# Antibody variants against a YCII-related domain

The site on this YCII-related domain-containing protein from Bacteroidota posed a problem of mixed charge. Its largely helical surface carried basic Lys71, Arg72 and Arg106 alongside acidic Glu68, Glu96 and Glu100, with less polar patches at Leu74, Tyr104 and Pro109. Covering charged groups displaces their water, so an antibody Fv had to offer suitable partners in return.

All structures and binding effects here were a prediction model's estimates, not measurements.

Target sequence: MKHLHTALLLVLPSLAIAQRTFDVTIADSTYHMKQYWFVLYTTGPDTTQLDSSTSADLLKAHLAHQGEQAKRGLIQVGGPFGDKSNWRGLLLYDCETKEEVEGYLRQDPFVQRGKLAYDIHPWYGAIGTVLRYRGSTSALPSIMRS

Starting Fv: VH: QVQLQESGPGLVKPSETLSLTCTVSGFSISDYDWHWVRQAPGKGLEWLGVIYRSGETNYNTPFTSRLTISVDTSKNQFSLKLSSVTAADTAVYYCARDNSLAFDHWGQGTLVTVSS VL: EIVLTQSPDFQSVTPKEKVTITCRASQSVGFGLHWYQQKPDQSPKLLIKHADEPESGIPSRFSGSGSGTDFTLTINSLEAEDAATYYCQQTFEIPLTFGQGTKLEIK

Modelled complex:
């Protein structure tokens, strides 16, 4: 009982203190877990309407920024939300710290223009069970709805 | 604490290959992107190239045919090879960690002299 | 290739004075500009990242500003230990480039 109680206490505080990887065994299956950074893109403070030419250029630059980060192995998953809410898109980053992720988000043209804001949260997922873009660079996620 | 340390021969003959290794401690090399930068005596900083955590590389234009950057994750090291060197390649060579596009940790630098 | 031009190349300054160093990019780099300090025979040290964010542990007298093509590093109330060469760097596009440097000396 002491070892089980100690192991439970270590697991709970350890998730708060953060090894980024750990194993969980459920019903004879072992899942290799990893901590990612979940990014919620939200509507930013700049609500001015842009003309169609400027909007297209900004969207193109935004998608190029996203594609570069995917090629570098930073963004693992991403995409826009399909409804009309303050929630505009999500990204999952494979980065060591929240601060690293924030630096990349600040370089996003939509963030720089104030069209997007963001929230960043630690998120735990099983390695290899997350959505994949493996073998397809043309299927890079889009995170902006027009 | 993160420490980067360059190692390799300080003297290289013209036409040979300059080979340097950067040893990283305090962090996993797989969690960041890694750069090589050099500084000729009395001159400014020159970016050479990067290896990303994905394994992809980018090299500065003058070096694309001569430069190879590679990583050895089991030793927590990354390396530079610059072939066909001349006296113009004499410089202090630095390795650096890319953290959110800023180079927040640098090695101490190692002087490499290209001379007969 | 994006050229970064610093001004001045050299400045001799009195302690306690305000120092301003500029960096001009040949095309917009957004906020992808960083400032480094290099003392003689030492490695560069990151001061300011992303144009205006001081690195952890940097004295509050250092600040950065600007976006696009025009950037400024400011040292409020210069200290003797600030004598160094200062470089700006852009990371907006490959190849990454540095400014030519600004050398500060103490009068």
């Amino acid at each position: 009982m002491k070892h089980l109680h100690t192991a439970l206490l270590l697991v709970l505080p350890s998730l708060a203190i953060a090894q980024r990887t750990f194993d969980v065994t459920i019903a004879d299956s072992t899942y290799h877990m990893k901590q990612y950074w979940f990014v919620l893109y939200t509507t930013g403070p700049d609500t001015t309407q842009l003309d169609s030419s400027t909007s297209a250029d900004l969207l193109k630059a935004h998608l190029a920024h996203q594609g570069e980060q995917a090629k570098r192995g930073l963004i693992q998953v991403g995409g826009p939300f399909g409804d009309k809410s303050n929630w505009r898109g999500l990204l999952l980053y494979d980065c060591e710290t929240k601060e690293e992720v924030e630096g990349y988000l600040r370089q996003d043209p939509f963030v720089q223009r104030g069209k997007l804001a963001y929230d960043i949260h630690p998120w735990y997922g099983a390695i290899g069970t997350v959505l994949r873009y493996r073998g397809s660079t043309s299927a890079l996620p889009s995170i902006m709805r027009s | 604490q993160v420490q980067l340390q360059e190692s390799g021969p300080g003297l290289v003959k013209p036409s040979e290959t300059l080979s340097l290794t950067c040893t990283v401690s305090g962090f996993s090399i797989s969690d960041y992107d890694w750069h090589w930068v050099r500084q000729a005596p009395g001159k400014g900083l020159e970016w050479l190239g990067v290896i990303y955590r994905s394994g992809e590389t980018n090299y500065n234009t003058p070096f694309t045919s001569r430069l190879t950057i590679s990583v050895d994750t089991s030793k927590n090291q990354f390396s530079l090879k610059l072939s066909s060197v001349t006296a113009a390649d004499t410089a202090v060579y630095y390795c650096a960690r890319d953290n959110s596009l800023a180079f927040d940790h640098w090695g101490q630098g190692t002087l490499v002299t290209v001379s007969s | 290739e994006i050229v970064l031009t610093q001004s001045p190349d050299f400045q001799s300054v009195t302690p306690k004075e305000k120092v301003t160093i500029t960096c001009r990019a040949s095309q917009s780099v957004g906020f992808g500009l960083h400032w480094y300090q290099q003392k003689p025979d030492q490695s560069p040290k990151l001061l300011i990242k992303h144009a205006d964010e001081p690195e952890s542990g940097i004295p509050s007298r250092f600040s950065g500003s600007g976006s696009g093509t025009d950037f400024t590093l400011t040292i409020n109330s210069l200290e003797a230990e600030d004598a160094a060469t200062y470089y700006c760097q852009q990371t907006f596009e490959i190849p990454l480039t540095f400014g030519q440097g600004t050398k500060l000396e103490i009068k």

Numbering is sequential along each chain, not by an antibody scheme. Each candidate was built on and compared with the template, the best design up to that point.

## 1. Heavy T57K

Under heavy T57K, the interface was predicted to become stronger, and this candidate became the template. Neither threonine nor lysine at this CDR-H2 position kept a steady contact with the target. Elsewhere, heavy Arg53 lost its hydrogen bond to target Tyr104, and heavy Ser100 lost one to that residue's backbone. The contacts did not explain the gain.

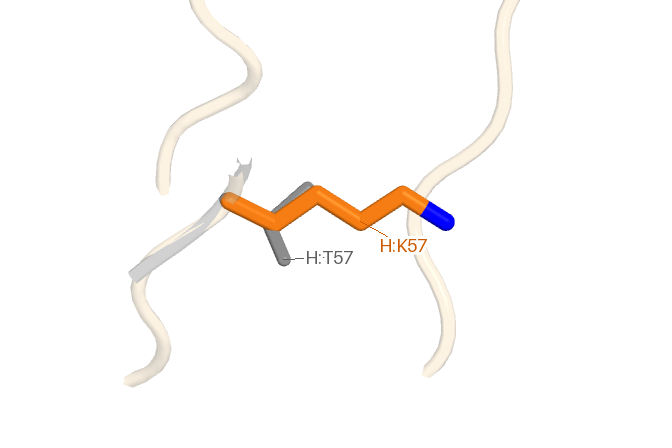
Heavy T57K, with the old side chain gray and the new one orange; target residues, blue in close-ups, were too distant to draw. Dashes in these pictures mark polar contacts in a single prediction; some don't hold up in repeat predictions, and the text doesn't count them.

## 2. Heavy S100F

With heavy S100F, the Fv was expected to bind far less readily. In CDR-H3, Ser100 had rested against target Glu100 and hydrogen-bonded to the backbone of target Glu100 and Gly103. The variant could not be placed with confidence. Phenylalanine has no hydroxyl, and its ring was probably too large to sit so near the helix.

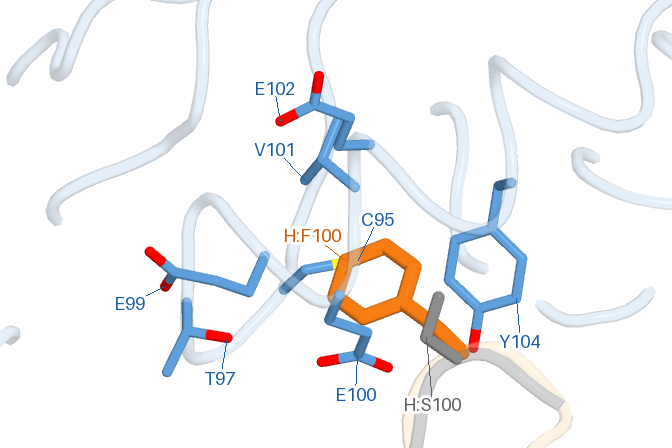
Heavy S100F laid onto the template's pose, with target Glu99, Glu100 and Tyr104.

## 3. Heavy R53G

Taken alone, heavy R53G was predicted to bind much less tightly than the template. This CDR-H2 arginine had lain against target Leu74, hydrogen-bonded to the backbone of target Asp94 and formed a salt bridge with target Glu100. No reliable pose emerged with glycine, which removed the side chain behind these contacts and may also have loosened the loop.

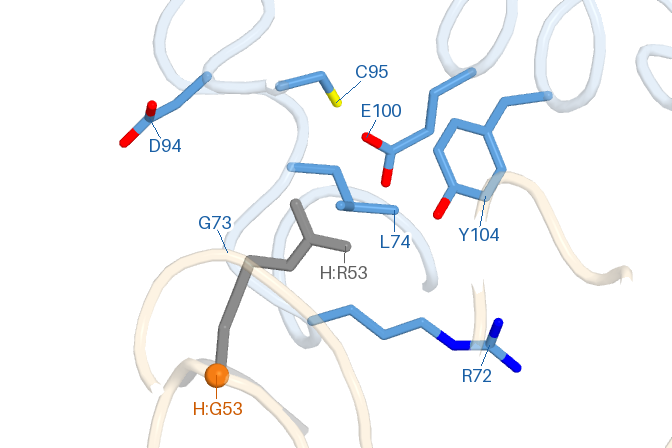
Heavy R53G laid onto the template's pose, with target Leu74, Asp94 and Glu100.

## 4. Heavy Y52F

Heavy Y52F left the modelled hold on the target far looser. Tyr52 in CDR-H2 had leaned on target Arg72, a common pairing of an aromatic ring with arginine. Phenylalanine kept the ring, yet the binding geometry became uncertain. The hydroxyl apparently mattered, although this template's contacts did not show why.

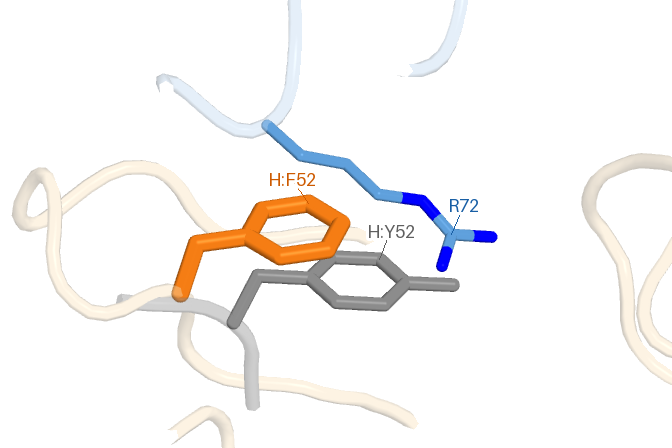
Heavy Y52F with target Arg72.

## 5. Light V29H

Under light V29H, the computed interface became neither clearly stronger nor weaker, and the swap was not kept. Val29 in CDR-L1 had only grazed target Gln107, and histidine found no lasting partner. There seemed to be little contact to lose here.

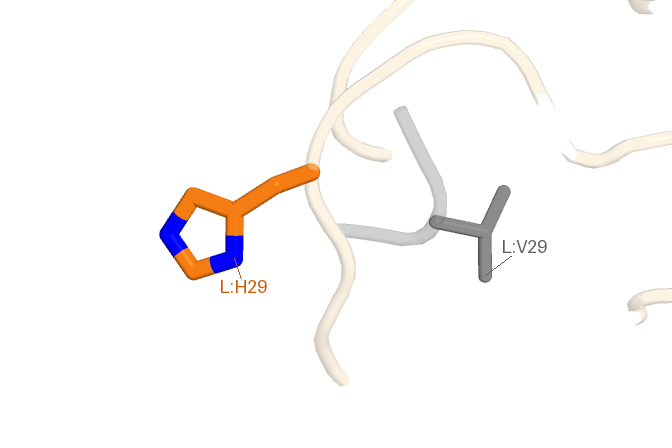
Light V29H, with no target residue near enough to draw.

## 6. Heavy L101I

Carrying heavy L101I, the Fv was predicted to bind far less readily. Leu101 in CDR-H3 had nestled against target Tyr104 and Gln107, whereas the isoleucine candidate had no dependable placement. The two side chains match in size and are both nonpolar, but isoleucine branches nearer the backbone, so the fit probably depended on shape.

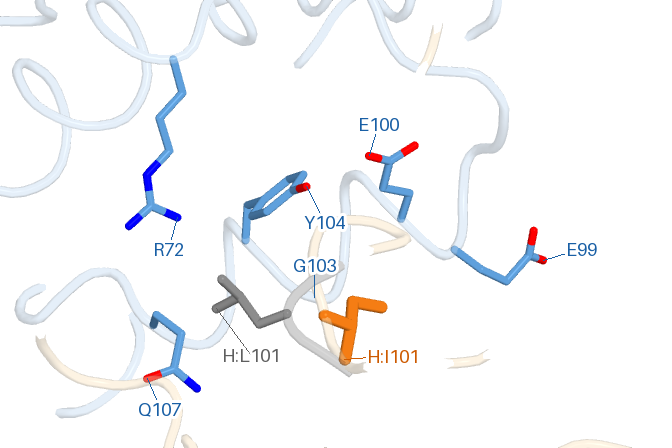
Heavy L101I laid onto the template's pose, with target Gly103, Tyr104 and Gln107.

## 7. Heavy S54K/light G32V

Taken as a pair, heavy S54K/light G32V was expected to bind much less tightly than the template. Heavy Ser54 in CDR-H2 had hydrogen-bonded to the backbone of target Lys71 and touched target Arg72. Light Gly32 in CDR-L1 had bonded through its own backbone to target Gln107.

The model settled on no convincing complex. Lysine may have been repelled by the basic patch, or valine may have crowded its loop, but neither swap was tested alone.

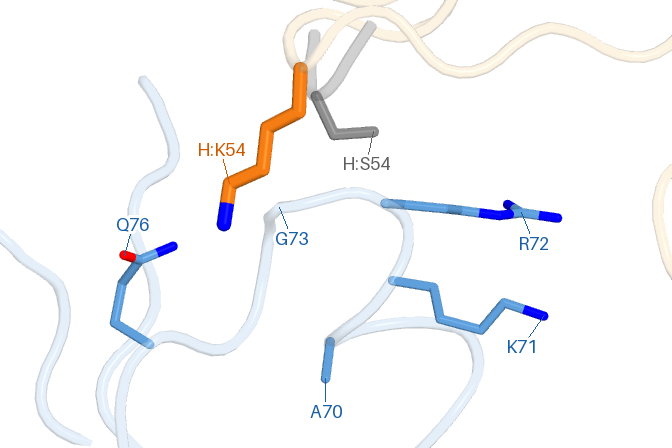
Heavy S54K laid onto the template's pose, with target Lys71, Arg72 and Gly73.

## 8. Heavy N99L/S100N

Heavy N99L/S100N left the predicted hold far looser than the template's. In CDR-H3, Asn99 had just brushed target Glu100, while heavy Ser100 had bonded to the helix backbone. The new pose was uncertain. Asparagine at heavy position 100 may have been too long to reproduce serine's hydrogen bonds, though a nonpolar leucine beside target Glu100 could also have contributed.

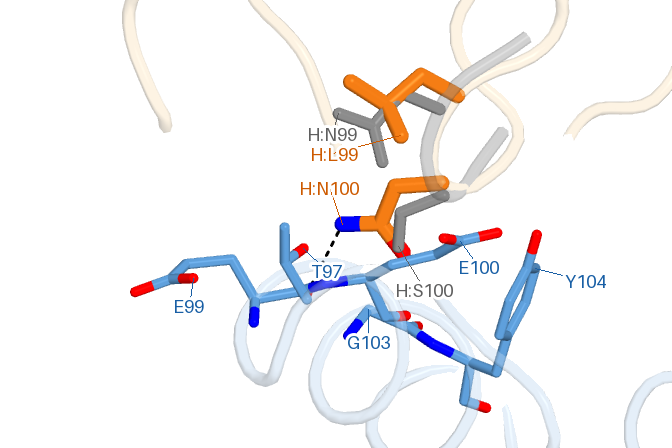
Heavy N99L/S100N with target Thr97, Glu100, Gly103 and Tyr104.

## 9. Heavy F27E

Under heavy F27E, the interface was predicted to stay about as strong, so the template kept its phenylalanine. That CDR-H1 ring had rested on target Glu96, while the new glutamate made no persistent contact. The packing was evidently worth little.

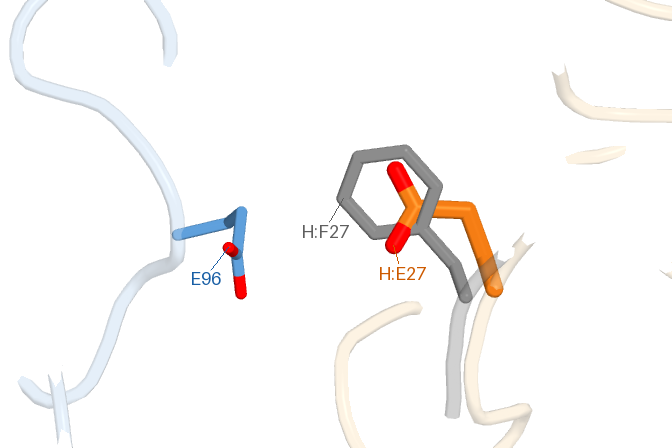
Heavy F27E with target Glu96.

## 10. Heavy A102G

With heavy A102G, the modelled Fv bound far less readily. Ala102 in CDR-H3 had no stable contact with the target, yet the glycine variant could not be positioned reliably. Direct contacts offered no explanation. Glycine's extra freedom might have unsettled the loop that presented heavy Ser100 and Leu101.

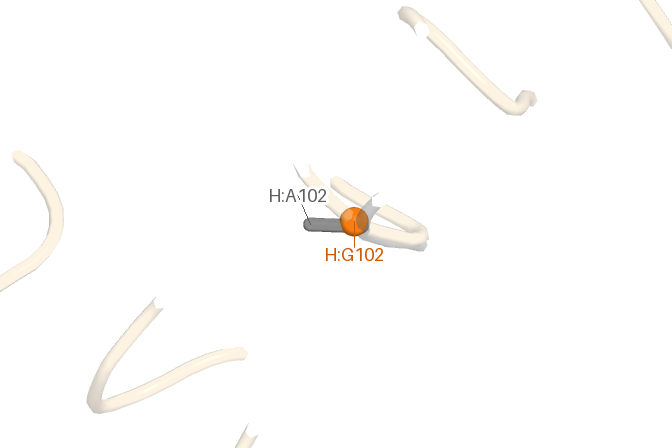
Heavy A102G laid onto the template's pose, with no target residue within drawing range.

## 11. Heavy Y52H

On its own, heavy Y52H was predicted to bind much less tightly than the template. Tyrosine had lain against target Arg72, and histidine yielded no trustworthy pose. Together with heavy Y52F, this suggested that an aromatic ring was not enough and that the position needed tyrosine's reach and hydroxyl.

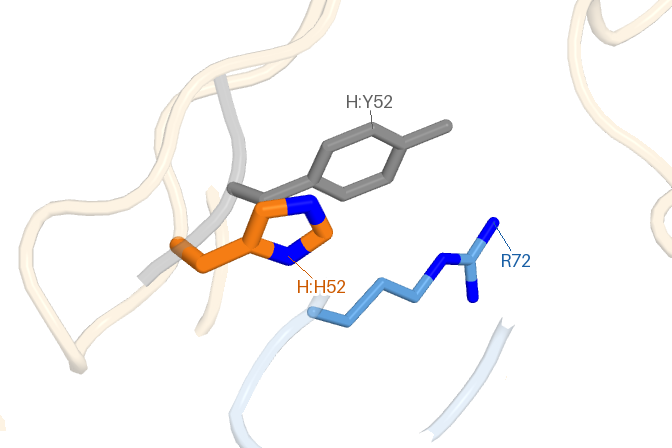
Heavy Y52H with target Arg72.

## 12. Light G30S

Light G30S left the predicted hold tighter, and it joined heavy T57K in the template. Gly30 in CDR-L1 had scarcely reached target Gln112. Serine hydrogen-bonded to the backbone of target Arg106 and Gln107 and fitted against target Gln107 and Gln112.

Light Ser67, in the framework, also gained a hydrogen bond to target Gln112, and light Phe92 met target Pro109, while light Gly32 lost its backbone bond to target Gln107. A small hydroxyl side chain probably suited the exposed backbone at the end of this helix, with the gains outweighing the lost bond.

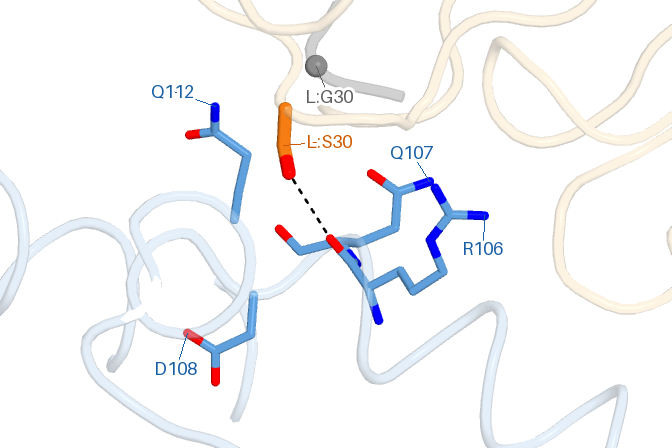
Light G30S with target Arg106, Gln107, Asp108 and Gln112.

## 13. Heavy Y52H/S54G

Under heavy Y52H/S54G, the computed interface became far weaker. In this template, heavy Tyr52 hydrogen-bonded to target Glu68 besides contacting target Arg72, which suggested a role for its hydroxyl. Heavy Ser54 still bonded to the backbone of target Lys71. The candidate lacked a credible pose. Histidine had already fared badly alone and may have sufficed for the loss, leaving glycine's share unknown.

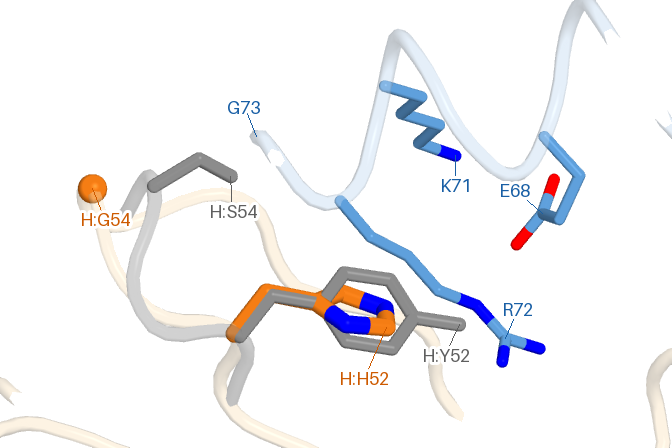
Heavy Y52H/S54G laid onto the template's pose, with target Glu68, Lys71 and Arg72.

## 14. Heavy E56D/N99R

With heavy E56D/N99R, the Fv was predicted to bind more readily, and both swaps entered the template. In CDR-H2, Asp56 lay against target Lys71 as glutamate had. In CDR-H3, Arg99 turned asparagine's marginal touch on target Glu100 into packing and a salt bridge, and it hydrogen-bonded to target Thr97. Heavy Arg53 meanwhile lost its own bridge to target Glu100.

Heavy Tyr32 gained a hydrogen bond to target Glu96, and heavy Asp31 no longer pressed against that like-charged residue. Heavy Tyr52 added packing with target Glu68 and Lys71. A long cation reaching the acidic patch was a plausible source of the gain, but no candidate separated the two swaps.

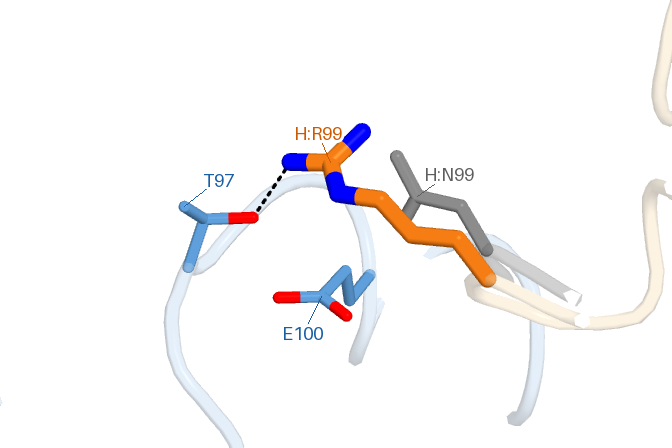
Heavy N99R with target Thr97 and Glu100.

## 15. Light D52I

Taken alone, light D52I was expected to bind far less tightly than the template. Asp52 in CDR-L2 had formed a salt bridge with target Arg106, and with isoleucine the complex was poorly defined. A nonpolar side chain cannot balance that charge, and neighbouring light Glu53 apparently could not compensate.

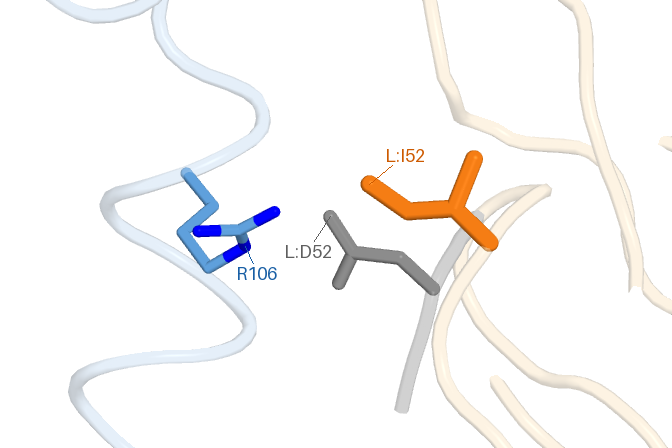
Light D52I with target Arg106.

## 16. Heavy D56Q/light F92T

Heavy D56Q/light F92T left the modelled hold much looser. Heavy Asp56 had sat against target Lys71, and light Phe92 in CDR-L3 had covered target Gln107 and Pro109. No firm placement was found. Losing a negative charge near the lysine, losing the broad ring over the proline, or both could have been responsible.

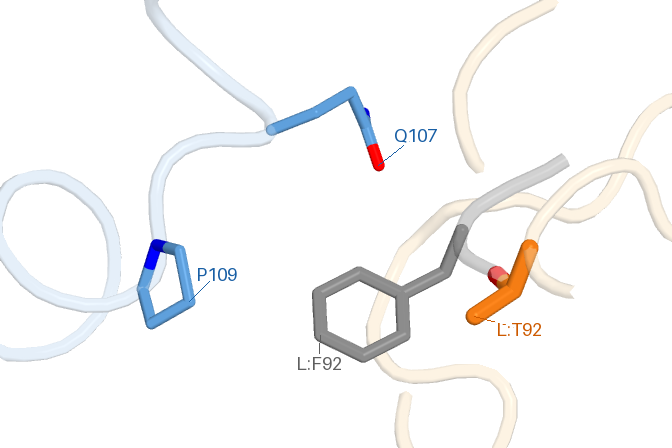
Light F92T with target Gln107 and Pro109.

## 17. Heavy S100L

Under heavy S100L, the interface was predicted to become far weaker. Here heavy Ser100 had fitted against target Glu100 and Tyr104, bonding to the backbone of the first and through its own backbone to the second. Leucine left the pose unresolved. As with phenylalanine and the asparagine pair, the result pointed to a cramped spot suited to a small hydroxyl side chain.

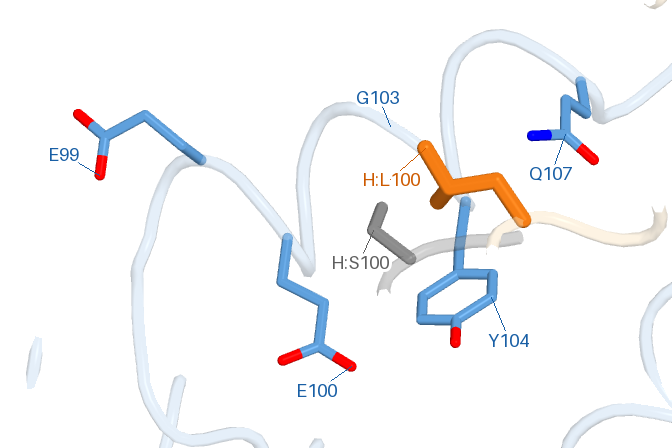
Heavy S100L with target Glu100, Gly103, Tyr104 and Gln107.

## The resulting design

Candidate 14 ranked best overall, carrying heavy E56D/T57K/N99R and light G30S. Its predicted binding was far better than that of the starting Fv, and its interface was modelled with confidence.

Final Fv: VH: QVQLQESGPGLVKPSETLSLTCTVSGFSISDYDWHWVRQAPGKGLEWLGVIYRSGDKNYNTPFTSRLTISVDTSKNQFSLKLSSVTAADTAVYYCARDRSLAFDHWGQGTLVTVSS VL: EIVLTQSPDFQSVTPKEKVTITCRASQSVSFGLHWYQQKPDQSPKLLIKHADEPESGIPSRFSGSGSGTDFTLTINSLEAEDAATYYCQQTFEIPLTFGQGTKLEIK

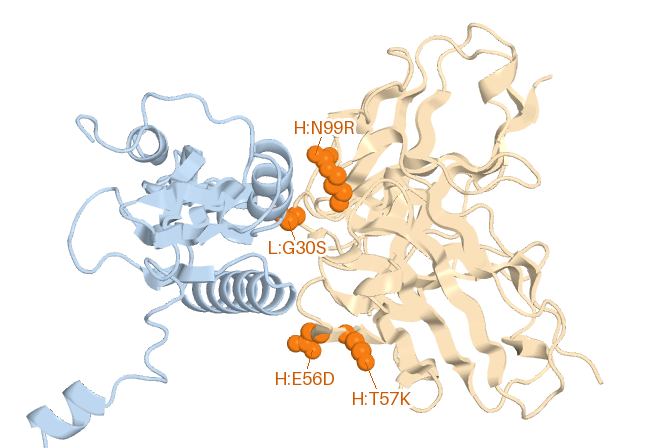
The whole final complex, with the target pale blue, the Fv pale orange and the side chains that differ from the start as orange spheres.

## What this target wants from a binder

The predictions favored opposite charges matched patch by patch. Heavy Asp33 and Asp98 paired with target Arg72, light Asp52 and Glu53 with target Arg106, and heavy Arg99 with target Glu100. Of these, only light Asp52 was tested by a single swap.

They also favored serines where loops met the target's backbone, at heavy 100, light 30 and, less certainly, heavy 54. Packing called for particular shapes: tyrosine at heavy 52 against target Glu68 and Arg72, arginine at heavy 53 over target Leu74, and leucine at heavy 101 against target Tyr104 and Gln107. The ring of light Phe92 may have helped at target Pro109. Heavy Lys57 and Ala102 were preferred despite making no steady contact.

The changes to avoid, by these predictions, were added bulk at heavy 100, glycine at heavy 53 or 102, a nonpolar residue at light 52, and even conservative-looking swaps at heavy 52 and 101.